Researcher: The target is a bacterial enzyme resembling the ribosomal protein S18 acetylase RimI, with this sequence: MKGIDLTAGRIAEANEKDLSEILKLQKKAFEMVAVKENNFDIQPLKQTYEEIVQEFAKRKFIKYVLNGAIVGSVRGHADEQNICYVGKLIVHPDFQNAGIGTALMKELERHFSTCSSFEIFTSQNSENTLSLYKKLGYTERYVRKVDNVSIVFMKRENI

The starting design is an 84-residue minibinder: MADLVEELFSALKPDMSPEEFIAMVARVLLRRRRRSRGGGSREVSEEEIEDVRWVAFYYSEESNVDISTPELIKALRSVVREAR

Predicted starting complex, target first:
Amino acid sequence: MKGIDLTAGRIAEANEKDLSEILKLQKKAFEMVAVKENNFDIQPLKQTYEEIVQEFAKRKFIKYVLNGAIVGSVRGHADEQNICYVGKLIVHPDFQNAGIGTALMKELERHFSTCSSFEIFTSQNSENTLSLYKKLGYTERYVRKVDNVSIVFMKRENI
Amino acid sequence: MADLVEELFSALKPDMSPEEFIAMVARVLLRRRRRSRGGGSREVSEEEIEDVRWVAFYYSEESNVDISTPELIKALRSVVREAR
Repeated sequence: MKGIDLTAGRIAEANEKDLSEILKLQKKAFEMVAVKENNFDIQPLKQTYEEIVQEFAKRKFIKYVLNGAIVGSVRGHADEQNICYVGKLIVHPDFQNAGIGTALMKELERHFSTCSSFEIFTSQNSENTLSLYKKLGYTERYVRKVDNVSIVFMKRENI
Repeated sequence: MADLVEELFSALKPDMSPEEFIAMVARVLLRRRRRSRGGGSREVSEEEIEDVRWVAFYYSEESNVDISTPELIKALRSVVREAR
């Protein structure tokens, strides 16, 4: 992808008006996961607009905007034990491996800088995502099989 | 005895309410106590809490609901303490 200028990208908190676009992006990104895993009965593909609005009321959403379009998003929330649970890091398929995922993760972590740790999980088959999390300092805590897919649970301490 | 996290994942069902999830976790913990010689501990260990919290995180993401960790822990402690 020679010639993509990520310096023109903007990272910001999402607002409620962004949720329709974020949901479309989520479904595009997870359609590729569904094909790879031969399973289309997954929550990210089934989530309704009403459900993502309910989630938005309880979680912080970060967006990455390039040329007026949202091309990435991540979300998270802290519990009363100061653990930040990171969910659904998504990047438009055409813009992967260009540092957008790293930028999203760092911005989310900045918003939760008082949390003692960050937790996330992903499929063992998501090799690029696993590599990204390891580079950010996440380490594996569990690998467990769920419905014939190995899920890797990862944690990063906030020293 | 089987790994607690894997036993909990085997018991997950689609469309469980938060209350049903908590009840399922309680049932698994009590069943494990009954399988242990002497009935197992009357306290929920920190290791059990950590394991349950990871499963709750997974469930919350997959079911688009939130499980209150304080309420979950309180309910589990109550159920385990009352069992013989």

Where do they meet?

Modeller: Mostly along the target's strands. The binder's third helix lays W54, F57 and Y58 across a surface that includes target Y85, F121, Y142 and F153. Around them, binder E50, R53, E61 and D66 form salt bridges, while the first helix sits beside target R144. Every structure and outcome here is predicted, and none is measured.

Researcher: What does P70D do, in the binder's fourth helix?

Modeller: Predicted binding is stronger, and this variant becomes the working design. Proline rested against target E80, and aspartate keeps that contact while bringing like charges together. The contacts therefore don't explain the gain.

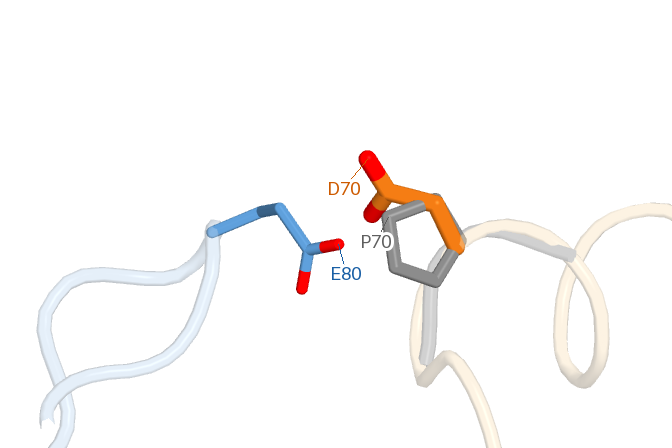
P70D beside target E80, with the old side chain in gray, the new one in orange and target residues in blue. Each close-up shows one of several predicted models, with close polar atoms joined by dashes; only those that persist from model to model count as bonds in the text.

Researcher: And R53N, in the third helix?

Modeller: It comes out behind in the prediction, so R53 stays. Arginine lies against target I83, hydrogen-bonds to Y85 and forms a salt bridge with E119. Asparagine only grazes Y85, probably lacking both the reach and the charge this spot calls for.

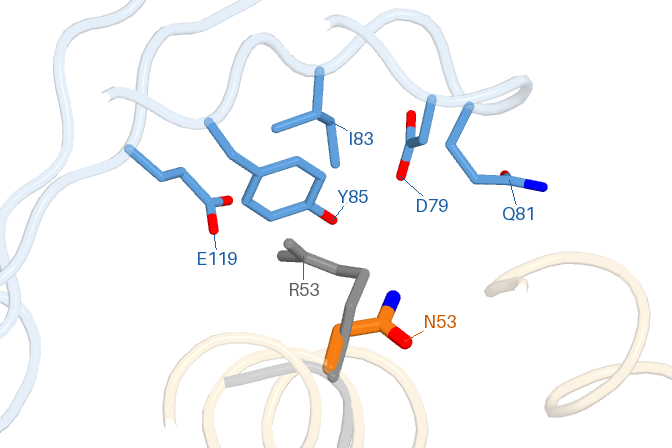
R53N with target I83, Y85 and E119.

Researcher: What about reversing a charge on the same helix with E50R?

Modeller: That is predicted to diminish binding. Glutamate forms a salt bridge with target R141, whereas arginine finds no steady partner. A positive side chain plausibly sits poorly near target R141 and K155.

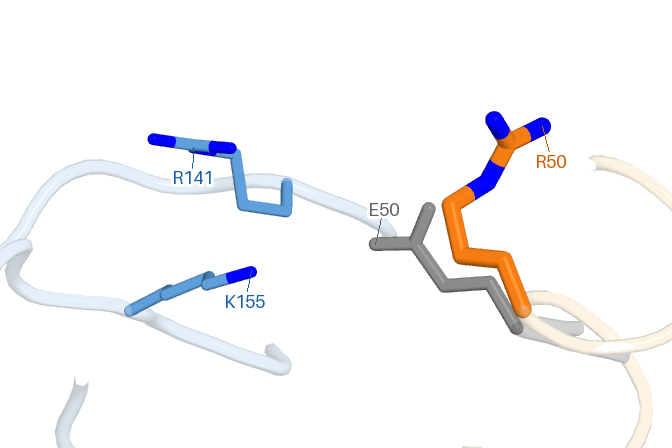
E50R with target R141 and K155.

Researcher: How does D70S compare with the working design?

Modeller: Predicted binding is about the same, and D70 stays. Serine replaces the like-charge pairing with a hydrogen bond to target E80. That looks like friendlier chemistry, yet brings no clear benefit.

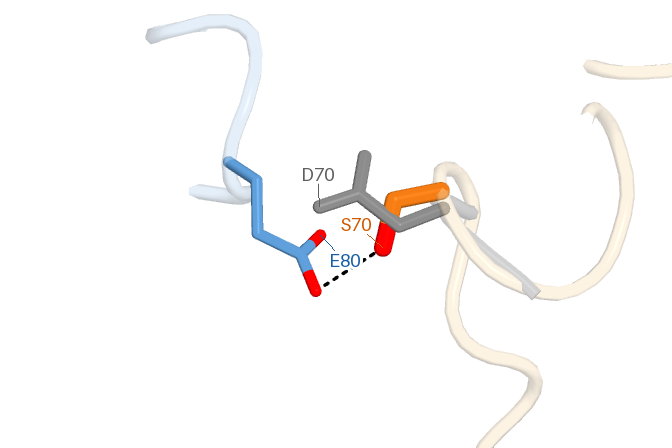
D70S beside target E80.

Researcher: What happens with a smaller ring in the third helix, W54H?

Modeller: It comes out roughly level in the prediction, and W54 is retained. Tryptophan spreads over target E119, R141, Y142, F153, M154 and K155. Histidine rests against just Y142 and F153 but hydrogen-bonds to E119 and Y142, while binder D51 loses its own bond to Y142. The new polar contacts may make up for the smaller surface.

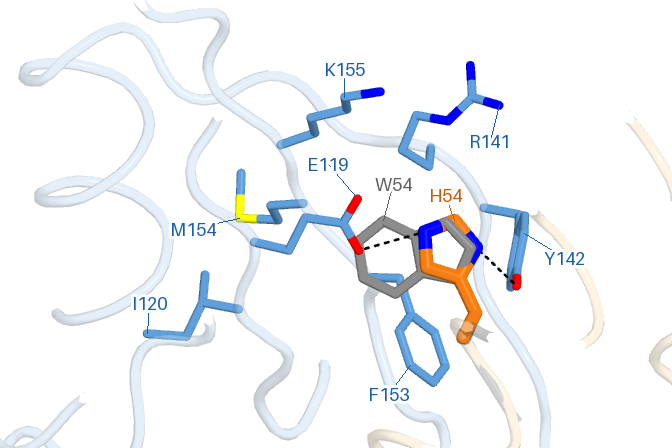
W54H among target E119, R141, Y142, F153, M154 and K155.

Researcher: And E50P?

Modeller: Predicted binding is far weaker. The salt bridge to target R141 disappears, and binder R53 leaves target I83 and E119 to pair with D79. Proline lacks the backbone hydrogen that helices use for bonding, so it may disturb the third helix as well as removing a charge.

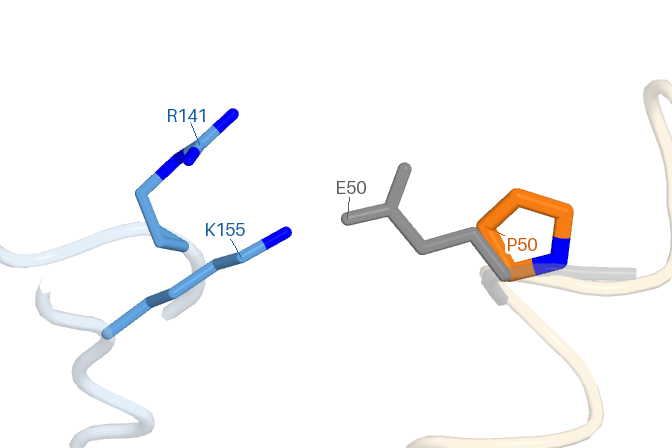
E50P with target R141 and K155.

Researcher: What does an aromatic side chain do in D70Y?

Modeller: It makes little difference in silico. Tyrosine leans on target E80 without the charge repulsion, and binder N64 gains a hydrogen bond to target Q47. There seems to be room for bulk here but no reward for it, and D70 remains.

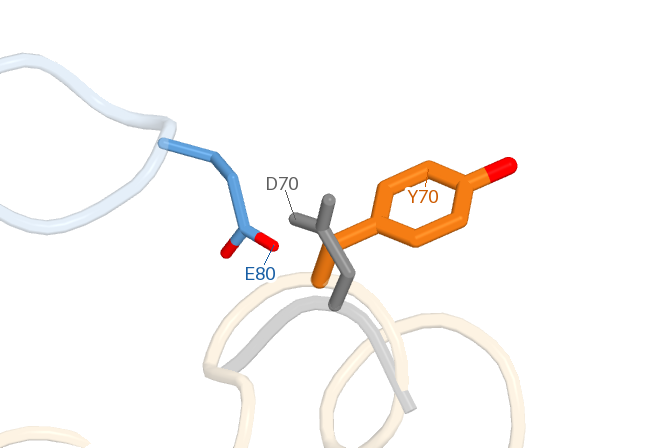
D70Y beside target E80.

Researcher: How does F57K fare, in the third helix?

Modeller: It underperforms by a wide margin in silico. Phenylalanine fits against target Y85, E119, I120 and F121. Lysine keeps only Y85 and puts its positive charge near target R59, while binder Y58 loses touch with target V146. Lost packing and repulsion probably both contribute.

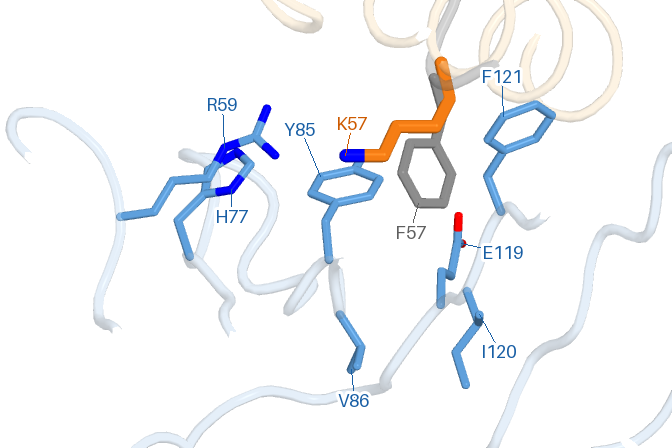
F57K with target R59, Y85, E119, I120 and F121.

Researcher: What about the neutral amide, E50Q?

Modeller: Predicted binding is essentially unchanged, so E50 stays. Glutamine gives up the salt bridge to target R141 and only brushes E119 and K155. Binder D3 also loses its bridge to target R144. This suggests that the R141 bridge is dispensable, and that arginine and proline did harm beyond breaking it.

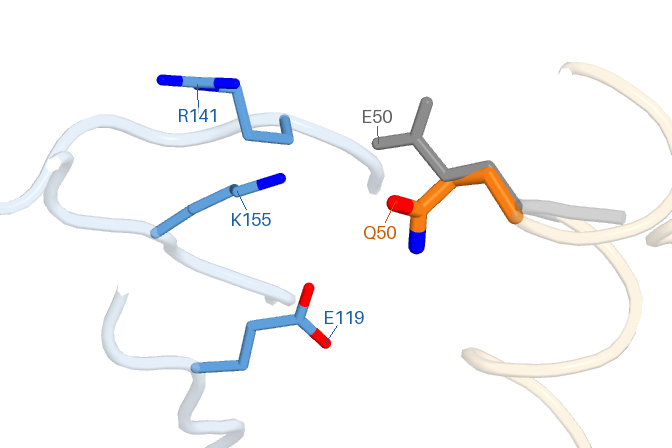
E50Q with target E119, R141 and K155.

Researcher: And D70V?

Modeller: The prediction puts it about even with the working design, which keeps D70. Valine, too, sits against target E80. Since aspartate, serine, tyrosine and valine perform alike, the earlier gain probably came from removing proline.

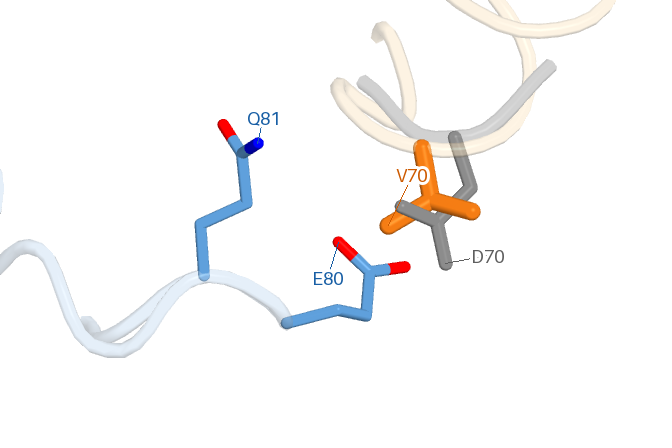
D70V with target E80 and Q81.

Researcher: What does E62P do, late in the third helix?

Modeller: It is predicted to diminish binding. Glutamate only skims target Q43 and F121. Proline settles against Q43, but binder W54 loses contact with target M154. Strain in the helix carrying the main interface is a plausible cause.

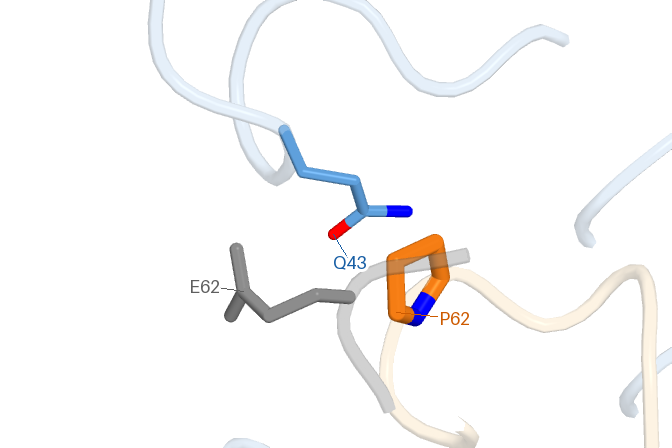
E62P near target Q43, with the old binder laid onto the new pose.

Researcher: How about adding a hydroxyl with F57Y?

Modeller: Predicted binding holds about steady, and F57 is kept. Tyrosine preserves the contacts with target Y85, E119, I120 and F121 and adds hydrogen bonds to the backbone of V86 and E119. Taken with the lysine result, this points to the ring as what matters. The new bonds may merely repay the cost of taking the hydroxyl out of water.

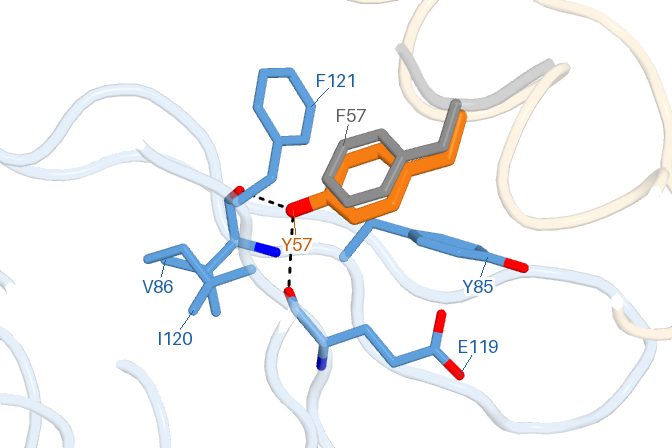
F57Y among target Y85, V86, E119, I120 and F121.

Researcher: What happens in the first helix with F9Q?

Modeller: That variant comes out behind in the prediction. Phenylalanine touches target R144, V146 and F153, and glutamine retains only R144. Binder D51 also loses its hydrogen bond to target Y142. A polar amide is probably a poor match for the greasy patch at V146 and F153.

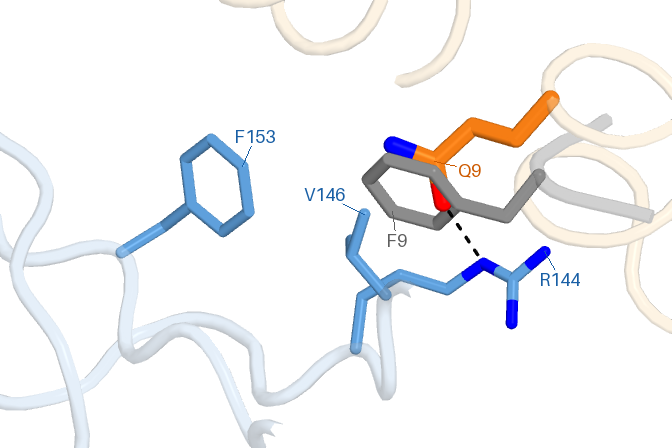
F9Q with target R144, V146 and F153.

Researcher: And F9L at the same position?

Modeller: It outperforms the working design in silico and is carried forward alongside P70D. Leucine stays against target R144 and V146, though not F153. Elsewhere, binder T69 gains contact with target D79, while binder V5 and E6 lose theirs with R144. Leucine remains hydrophobic, unlike glutamine, and may fit more easily than phenylalanine, although the contacts alone don't establish why it does better.

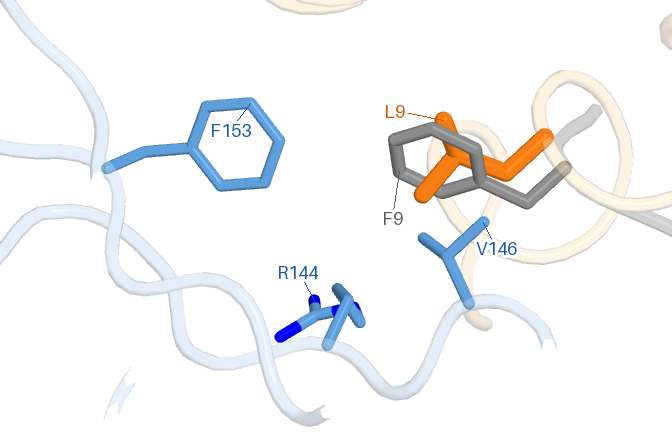
F9L with target R144, V146 and F153.

Researcher: What does E62Q do on that background?

Modeller: There is no appreciable change in predicted binding, so E62 stays. Glutamine makes the same glancing contact with target Q43 and F121, and binder D3 and N64 gain packing against target R144 and E51, respectively. The charge at position 62 seems unimportant, which supports a backbone explanation for proline's effect.

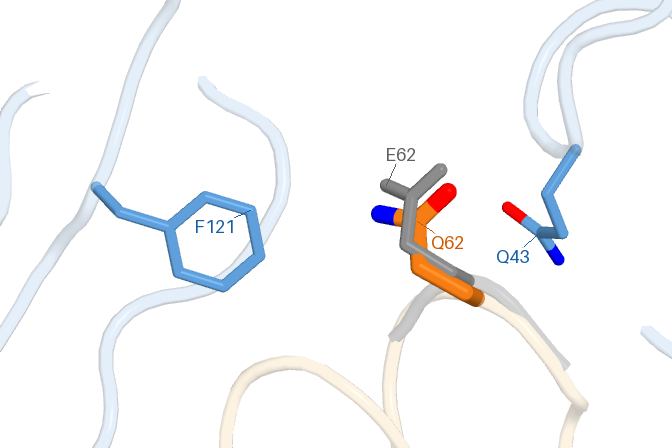
E62Q with target Q43 and F121.

Researcher: How does E50Y fare?

Modeller: Predicted binding is weaker, and E50 remains. Tyrosine trades the salt bridge for packing against target R141 and Y142, and binder V5 and E6 regain contact with target R144. Because glutamine was tolerated without that bridge, the bulky ring may be the problem, though the contacts show no obvious penalty.

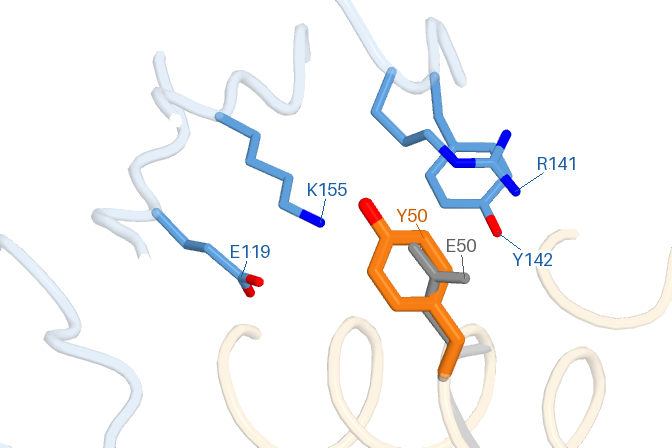
E50Y with target E119, R141, Y142 and K155.

Researcher: Which design is best overall?

Modeller: The one carrying F9L/P70D, which comes out far ahead of the start in the prediction and has a confidently modelled interface. Its sequence is: MADLVEELLSALKPDMSPEEFIAMVARVLLRRRRRSRGGGSREVSEEEIEDVRWVAFYYSEESNVDISTDELIKALRSVVREAR

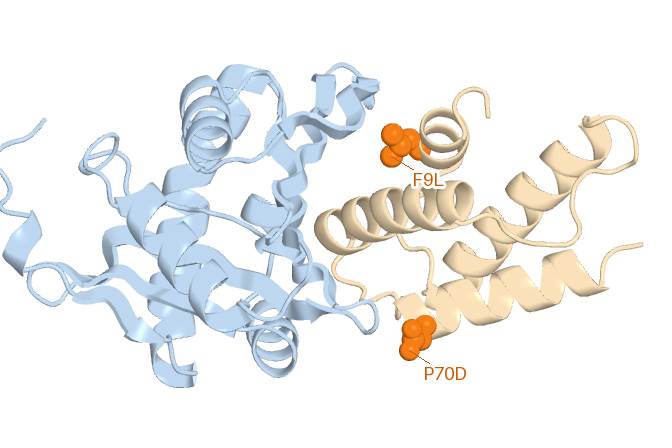
The final complex, with the target in pale blue, the binder in pale orange and the side chains of F9L/P70D as orange spheres.

Researcher: So what does this target want from a binder?

Modeller: The predictions favor an intact third helix presenting aromatic side chains to the target's strands. Binder position 57 suits phenylalanine or tyrosine against target Y85 and F121, and position 54 accepts tryptophan or a hydrogen-bonding histidine. Position 53 favors arginine, long and positive enough to pair with target E119. In the first helix, position 9 favors a hydrophobic side chain beside target V146, with leucine the best of those tried.

Binder Y58 also covers the hydrophobic surface, while E61 pairs with target R59 and K88, and D66 with target K58 and R59. None of these binder residues was mutated, so their importance is inferred from the structure alone. Positions 50 and 62 take glutamate or glutamine, and position 70 accepts varied replacements for proline.

The predictions argue against proline at 50, 62 or 70, arginine or tyrosine at 50, asparagine at 53, lysine at 57 and glutamine at 9. They also caution against assuming that an extra hydrogen bond makes a better design.